# A nanobody interface with a carboxypeptidase regulatory-like domain

The target was a carboxypeptidase regulatory-like domain-containing protein from Methylococcaceae.

Target sequence: MKRIHLAVIFSAIFVAYPAFAEQTSITPQTQGDVTFVSGGIGINELSQMRALQSDYNLSLLFSVSGTGEYLSDVKVVIKDSNNTICLETVANGPMLFIKLKPGRYSFQVENGGSTRTGKVTVAGNKLSKLSFSLPE

Starting nanobody, numbered sequentially along the chain: QVQLVESGGGLVQAGGSLRLSCAASGSLPGTLAMGWYRQAPGKQRELVAAILSNGRLEYADSVKGRFTISRDNAKNTVYLQMNSLKPGDTAVYYCNLLQLVDGEFVDYWGQGTQVTVSS

The two are predicted to dock like this:
Amino acid sequence: MKRIHLAVIFSAIFVAYPAFAEQTSITPQTQGDVTFVSGGIGINELSQMRALQSDYNLSLLFSVSGTGEYLSDVKVVIKDSNNTICLETVANGPMLFIKLKPGRYSFQVENGGSTRTGKVTVAGNKLSKLSFSLPE
Amino acid sequence: QVQLVESGGGLVQAGGSLRLSCAASGSLPGTLAMGWYRQAPGKQRELVAAILSNGRLEYADSVKGRFTISRDNAKNTVYLQMNSLKPGDTAVYYCNLLQLVDGEFVDYWGQGTQVTVSS
Repeated sequence: MKRIHLAVIFSAIFVAYPAFAEQTSITPQTQGDVTFVSGGIGINELSQMRALQSDYNLSLLFSVSGTGEYLSDVKVVIKDSNNTICLETVANGPMLFIKLKPGRYSFQVENGGSTRTGKVTVAGNKLSKLSFSLPE
Repeated sequence: QVQLVESGGGLVQAGGSLRLSCAASGSLPGTLAMGWYRQAPGKQRELVAAILSNGRLEYADSVKGRFTISRDNAKNTVYLQMNSLKPGDTAVYYCNLLQLVDGEFVDYWGQGTQVTVSS
């Protein structure tokens, strides 16, 4: 069997693309003194989260236990060292980027009745990272 | 590090079909998405199709209903089945893998495979 491998010299034809009217956009939000953004559902959101990451000092990532698939709509509560809530939100995508004053923080995250906790010390000039695996 | 090896490009007449393959190897934990982009001469690289780690599939509007992305997890390989090809699909097709490792986003790209659709 011969497969003919043609090195084809062919000019690109101008193709009018349909309008790209329905790309989603993510928007940073503020709750009190805390700025945050969530996303990562789809390629466009991943690109936007990547572009925004340097504005934040804390990154949370949510995934399904066992499979490693990324989770959306995880409920998140963050408390400072005085046990005062500084952020209470639902992460729209699997990533939640947060800007916090340096300090110690505790986290409670929930998906479908399952809860995980964590602690982190946030430094002002270094990205802190936490990952949570939850059942779906 | 991740390496991507593409195959399956070539010349086909309009209305025909091709199947592209992209095999990923190396350190794959933290993969967020794999997919295909294309670039025609004089144009920007554009997303064609992607499969995200959560199983979500995305397609450019111009290829919906004609192209299908799929993944063989055992082989860490994604496929792009391209049916009903049009001259406007002529481009270099690049496999992409987007990874998040230790809080950092990293792209990996294949070398590209030419797809040429003659009228």

All structures and outcomes here were predicted by computation, and none came from an experiment.

## CDR3 and the adjoining binder surface

The first variant, p.Phe105Trp, replaced a CDR3 ring that lay against target Arg50, Gln53, Met95 and Phe97. It outperformed the starting design in silico and became the incumbent, the best design so far. Trp105 packed against target Leu46, Met49, Arg50 and Met95, with a hydrogen bond to Gln53 and a backbone hydrogen bond to Arg50. The indole, larger than a phenyl ring and able to donate a hydrogen bond, probably suited this partly polar surface.

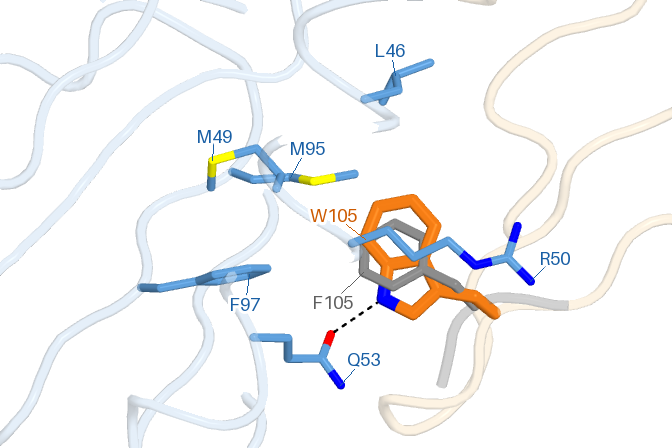
The p.Phe105Trp site, with the old side chain gray, the new one orange, and target Leu46, Met49, Arg50, Gln53, Met95 and Phe97 blue. In every panel, a dashed line is a polar contact in that particular model; the discussion ignores those that don't recur across predictions.

In p.Leu52Ile/p.Leu100Asp/p.Asp102Gly/p.Val106Ala, the original CDR2 leucine had touched target Gly42 and Ile43. In CDR3, Leu100 had met target Met95, while Asp102 and Val106 grazed target Lys129 and Arg50, respectively. This variant was far inferior by the score. Ile52 added target Leu46 to its contacts and Asp100 formed a salt bridge with target Lys129, but these gains may not have repaid the lost packing on Met95.

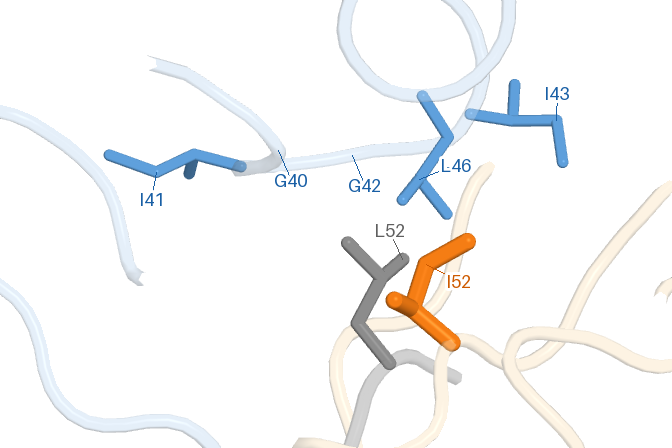
The p.Leu52Ile site beside target Gly42, Ile43 and Leu46.

The pair p.Ala50Phe/p.Asp102Leu altered a CDR2 contact with target Ile43 and the light CDR3 contact with target Lys129. It underperformed in silico. Phe50 still met Ile43, and the Leu102 backbone hydrogen-bonded to Lys129, so the contacts left the decline unexplained.

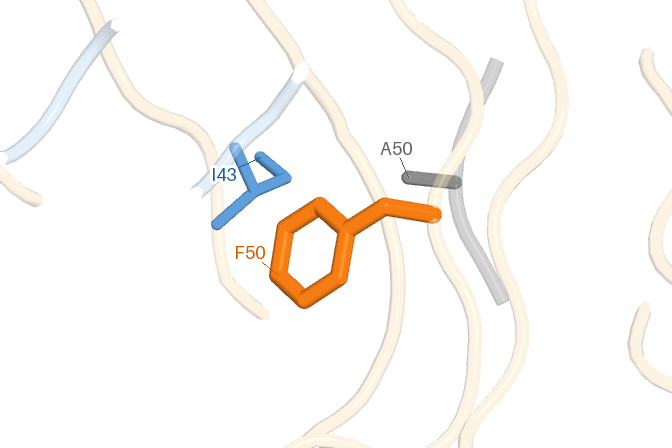
The p.Ala50Phe site with target Ile43.

## The hydrophobic patch and its rim

The variant p.Leu32Arg/p.Leu52Lys/p.Leu98Arg/p.Trp105Tyr involved all three loops. CDR1 Leu32 had packed against target Leu46, Tyr70 and Met95, Leu52 against target Gly42 and Ile43, and Leu98 and Trp105 against target Leu46. It fell far below the incumbent by the score, and no reliable binding orientation emerged. Three positive charges on a largely nonpolar patch were a plausible cause.

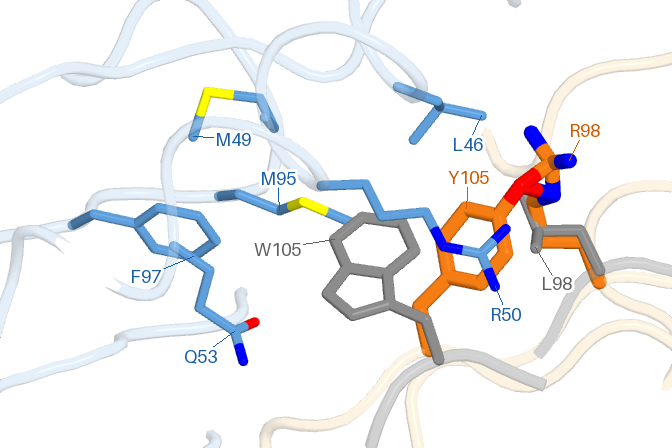
The p.Trp105Tyr and p.Leu98Arg sites, superimposed on the incumbent's pose, near target Leu46, Arg50 and Met95.

Before p.Gly30Asn/p.Asn54Gln/p.Arg56Tyr/p.Leu100Pro, binder Gly30 and Asn54 had brushed target Tyr70, Arg56 had rested on target Ile41, and Leu100 on target Met95. The variant underperformed severely in silico and could not be placed with confidence. Proline restricts the backbone and may have distorted CDR3.

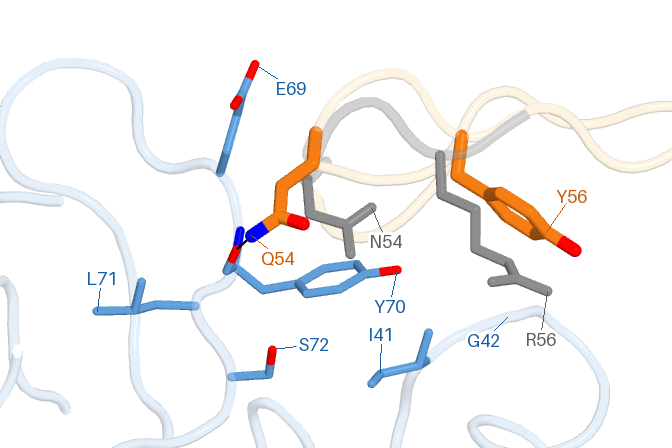
The p.Asn54Gln and p.Arg56Tyr sites near target Ile41, Glu69 and Tyr70.

With p.Leu52Asn/p.Leu98Pro, the binder exchanged the leucines covering target Gly42, Ile43 and Leu46. The result was much inferior by the score, with an uncertain pose. A polar amide against Ile43, a proline in CDR3, or both could have been responsible.

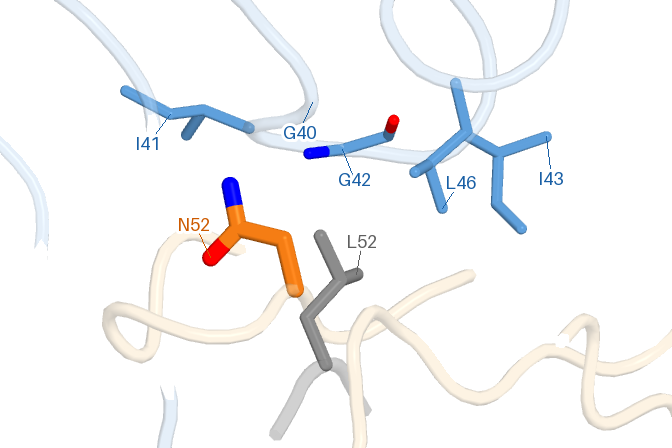
The p.Leu52Asn site beside target Gly42, Ile43 and Leu46.

The combination p.Asp102Asn/p.Gly103Thr/p.Trp105Arg/p.Val106Phe lay wholly in CDR3. It covered the tryptophan, a glycine whose backbone bonded to target Gln53, and light contacts with target Lys129 and Arg50. In silico it underperformed by a wide margin, yielding no dependable complex. Arg105 may have been repelled by target Arg50, and threonine may have resisted a turn that glycine allowed.

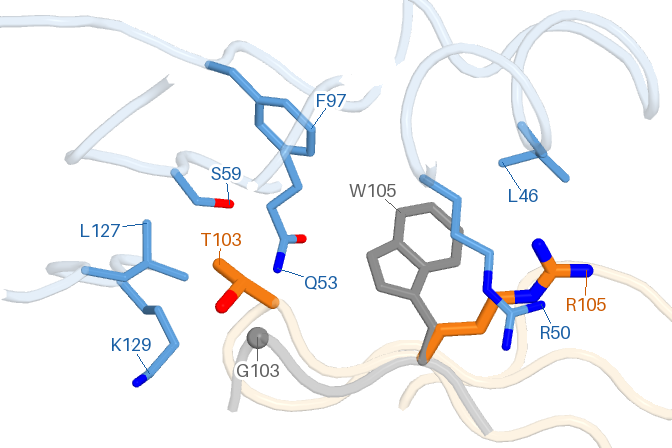
The p.Trp105Arg and p.Gly103Thr sites, superimposed on the incumbent's pose, near target Arg50, Gln53 and Lys129.

Next came p.Leu32Tyr/p.Leu52Ile/p.Arg56Gln/p.Asp107Glu. The first three positions had covered target Leu46, Tyr70, Met95 and the stretch from Ile41 to Ile43, while Asp107 had formed a salt bridge with target Arg50. By the score this variant was greatly inferior, and its placement was unresolved. Tyrosine might have crowded the patch, but no single cause could be assigned.

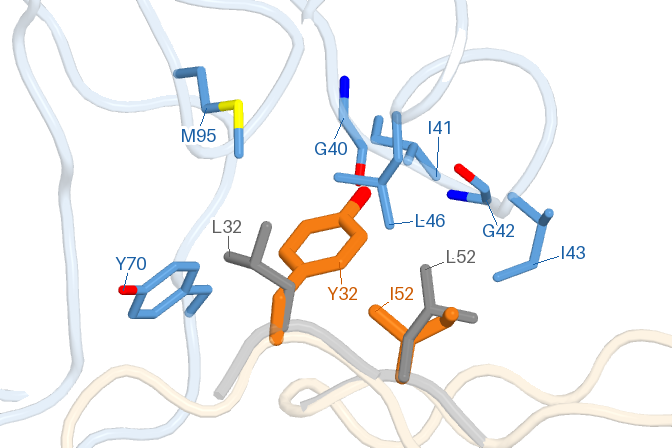
The p.Leu32Tyr and p.Leu52Ile sites, superimposed on the incumbent's pose, near target Ile43, Leu46 and Tyr70.

## The CDR3 tip and flanks

The single replacement p.Asp102Trp altered a binder residue that only skimmed target Lys129. It underperformed in silico, even though the Trp102 backbone bonded to Lys129 and the binder's Gly30 backbone bonded to target Tyr70. The indole itself found no packing partner, which suggested that hydrophobic bulk had little use here.

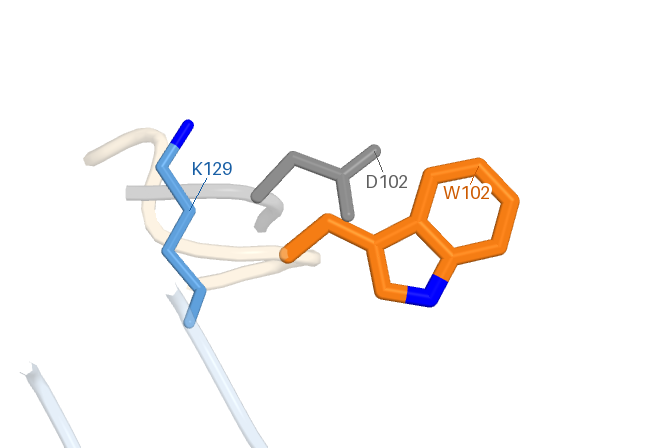
The p.Asp102Trp site with target Lys129.

In p.Leu52Met/p.Trp105Leu, the outgoing residues had contacted target Gly42 and Ile43 and the surface around target Arg50. The variant proved far inferior by the score and lacked a trustworthy pose. Leucine could supply neither the breadth of the indole nor its hydrogen bond, although Met52 may also have contributed.

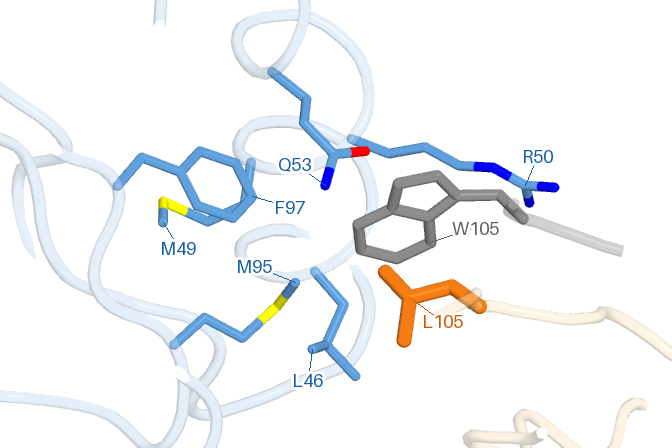
The p.Trp105Leu site among target Leu46, Met49, Arg50, Gln53 and Met95.

The pair p.Asn54Gly/p.Leu100Tyr changed a CDR2 residue grazing target Tyr70 and the CDR3 leucine on target Met95. Superior by the score, it became the incumbent. Tyr100 kept the Met95 packing and added a hydrogen bond to target Ser59, while Gly54 lightly touched target Glu69. Tyrosine seemed to suit a site with both nonpolar and polar partners, but the glycine's share of the gain was unknown.

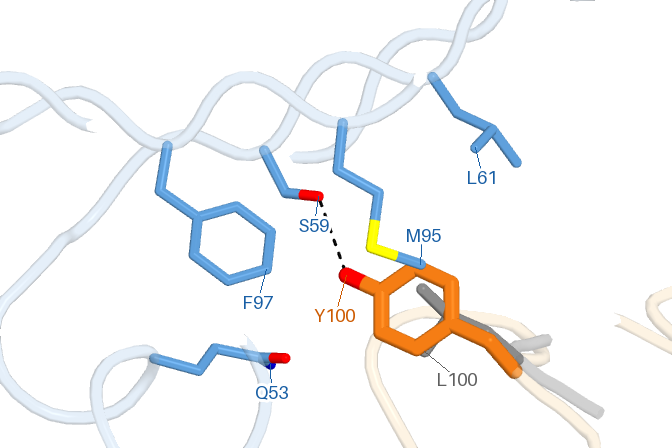
The p.Leu100Tyr site near target Gln53, Ser59 and Met95.

## CDR2 and the target loops

The variant p.Ala50Ser/p.Leu52Ala/p.Ser53Tyr/p.Arg56Val remodelled CDR2. In order, the old residues had touched target Ile43, Gly42 with Ile43, Tyr70, and Ile41. It outperformed the incumbent in silico and took its place. Ser50 met target Ile43, Ala52 met Gly42, and Tyr53 lay on Tyr70. Val56 packed on target Ile41 and paired with it backbone to backbone.

Further hydrogen bonds joined the binder's Thr31 and Gly54 backbones to target Tyr70 and Glu69, and binder Glu58 to the target's Asn44 backbone, although binder Leu32 lost target Met95. Smaller side chains at 52 and 56 may have let the loop settle closer, but the credit belonged to the set.

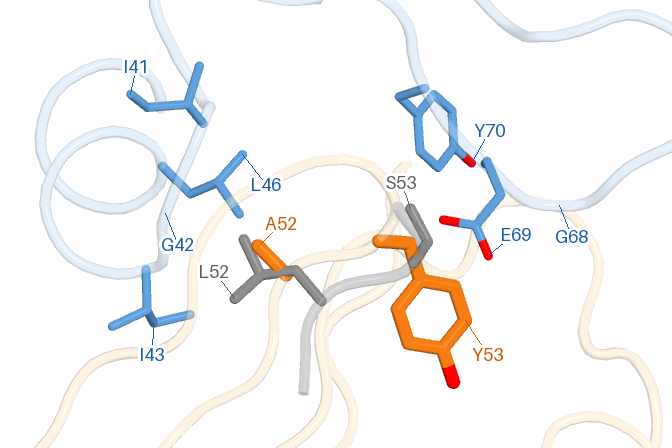
The p.Leu52Ala and p.Ser53Tyr sites near target Gly42, Ile43 and Tyr70.

In p.Ala33Gly/p.Tyr53Ile/p.Leu98Met/p.Tyr100Ser, binder Ala33 had brushed target Ile43 and Leu46, Tyr53 had covered target Tyr70, and Leu98 target Leu46. Tyr100 had packed on target Met95 and bonded to Gln53 and Ser59. The variant underperformed heavily in silico. The pose shifted, Met98 moved to target Ser47, and Ser100 merely grazed target Lys129. Binder Thr31, Gly54 and Val56 lost their backbone bonds, so the loss of packing may have unsettled the wider interface.

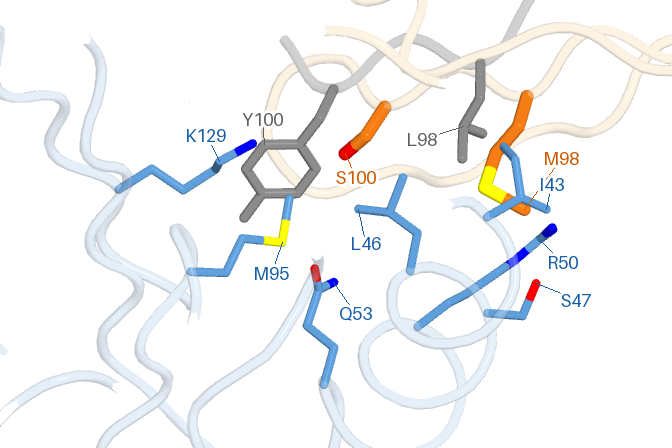
The p.Tyr100Ser and p.Leu98Met sites near target Leu46, Ser47, Met95 and Lys129.

The pair p.Gly54Tyr/p.Asp107Tyr replaced the glycine bonded to target Glu69 and the aspartate paired with target Arg50. By the score it was far inferior. Tyr54 packed against target Ile41, Tyr70, Leu71 and Ser72 and bonded to the Ser72 backbone, but Tyr107 only packed on Arg50, and binder Val56 lost its backbone bond. The extra contacts apparently did not make up for the lost salt bridge and backbone pairing.

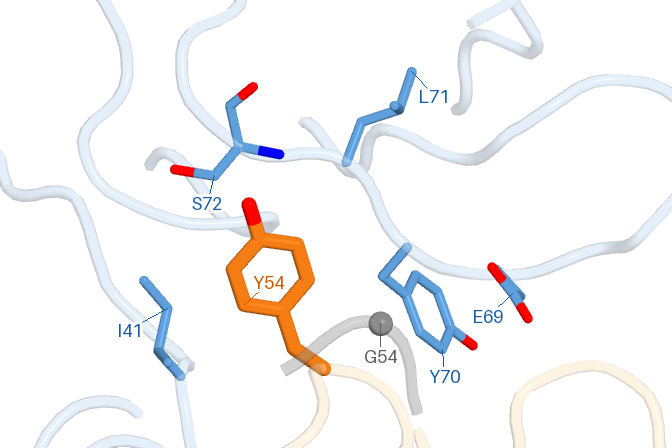
The p.Gly54Tyr site near target Ile41, Glu69, Tyr70, Leu71 and Ser72.

## Contacts across the three binder loops

The variant p.Thr31Asn/p.Leu32Lys/p.Tyr100Phe/p.Gly103Lys changed two CDR1 residues touching target Tyr70 and two CDR3 residues bonded to target Gln53. It underperformed badly in silico. In a shifted pose, Asn31 made only glancing contacts, Lys32 had no stable partner, and Lys103 lay against target Lys129. Phe100 still packed on target Met95 but lacked the tyrosine's hydrogen bonds, and binder Arg71 lost its salt bridge to target Glu69. Poorly placed charges and the missing hydroxyl were both plausible causes.

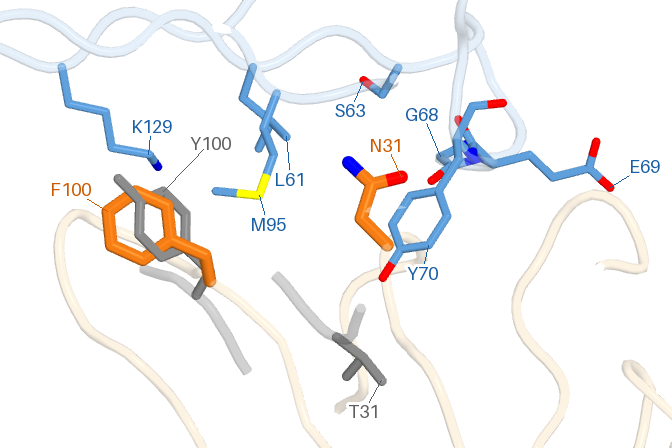
The p.Tyr100Phe and p.Thr31Asn sites near target Glu69, Tyr70 and Met95.

Both binder residues replaced in p.Leu98Asn/p.Trp105Phe had packed against target Leu46. The outcome was markedly inferior by the score. Asn98 scarcely reached target Ile43, and Phe105 met target Met49, Arg50, Gln53, Met95 and Phe97. Neither covered Leu46, which probably mattered, and backbone bonds in CDR2 disappeared too.

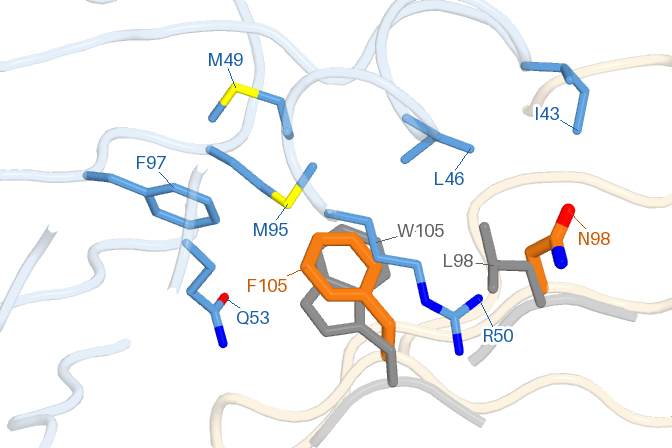
The p.Trp105Phe and p.Leu98Asn sites around target Leu46, Arg50 and Met95.

In p.Val56Arg/p.Asp102Gly/p.Trp105Phe/p.Val106Ile, the old residues had provided the backbone pairing with target Ile41, the indole contacts, and light touches on target Lys129 and Arg50. The variant underperformed in silico. Arg56 packed on target Ile41 and Gly42 without that pairing, while Phe105 lacked the Leu46 contact and the Gln53 hydrogen bond. Gly102 and Ile106 stayed marginal, so the two returns to starting residues were the likelier cause.

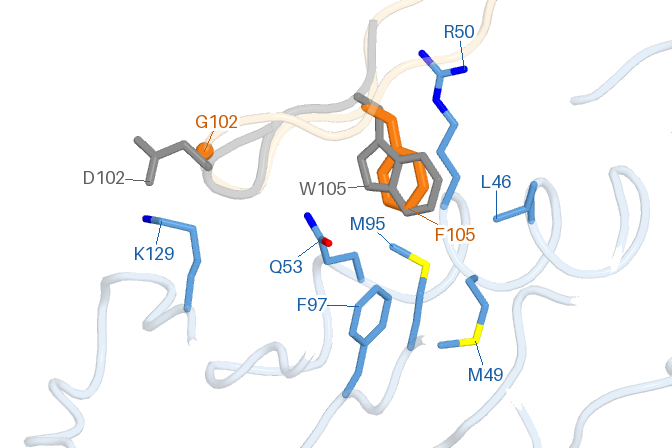
The p.Trp105Phe and p.Asp102Gly sites near target Leu46, Arg50, Gln53 and Lys129.

Before p.Thr31Pro/p.Glu58Leu/p.Tyr100Asp/p.Asp102Gly, binder Thr31 had bonded to target Tyr70, Glu58 to the target's Ile43 and Asn44 backbone, and Tyr100 to target Gln53 and Ser59. Asp102 had grazed target Lys129. This variant was inferior by a large margin on the score, with no convincing pose. Disturbing hydrogen bonds in all three loops probably removed too much support.

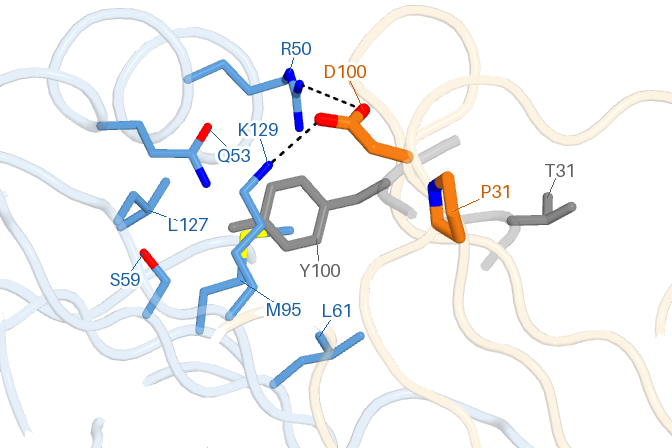
The p.Tyr100Asp and p.Thr31Pro sites, with target Gln53, Ser59 and Met95 among the residues drawn.

## The interface as a whole

The best design carried p.Ala50Ser/p.Leu52Ala/p.Ser53Tyr/p.Asn54Gly/p.Arg56Val/p.Leu100Tyr/p.Phe105Trp. It far outperformed the starting nanobody in silico, and its interface was predicted with confidence.

Final sequence: QVQLVESGGGLVQAGGSLRLSCAASGSLPGTLAMGWYRQAPGKQRELVASIAYGGVLEYADSVKGRFTISRDNAKNTVYLQMNSLKPGDTAVYYCNLLQYVDGEWVDYWGQGTQVTVSS

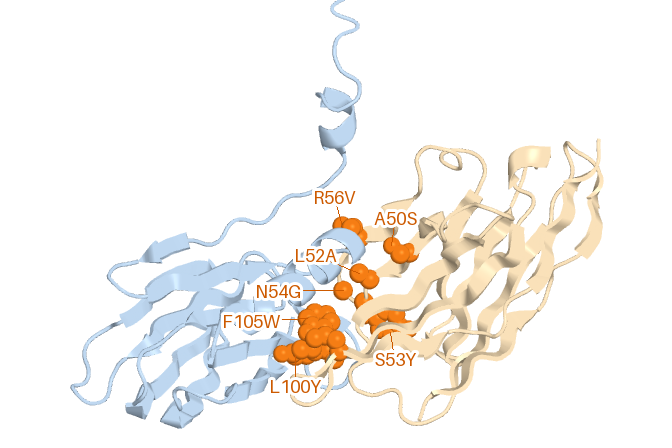
The whole final complex, with the target pale blue, the binder pale orange and the side chains that differ from the start as orange spheres.

The predictions favored aromatic side chains capable of hydrogen bonding in CDR3. Binder Trp105, the only gain isolated by a single replacement, spanned target Leu46, Met49, Arg50 and Met95 and bonded to Gln53. Binder Tyr100 joined target Met95 to Gln53 and Ser59. Beside them, leucines at binder positions 32 and 98 covered target Leu46.

In CDR2, the predictions favored small residues at 50, 52 and 54, valine at 56, and tyrosine at 53 against target Tyr70, all selected in combination. Polar support came from backbone bonds at binder Thr31, Gly54, Val56 and Gly103, and from binder Glu58 bonding to the target backbone. Binder Asp107, Arg71 and Lys64 formed salt bridges with target Arg50, Glu69 and Glu22, respectively.

The predictions disfavored hydrophobic bulk at binder position 102. On evidence from combined replacements, they also argued against charged or polar substitutes for the leucines at 32 and 98, prolines in the contact loops, smaller residues at 105, and giving up the salt bridge or backbone bonds for extra packing.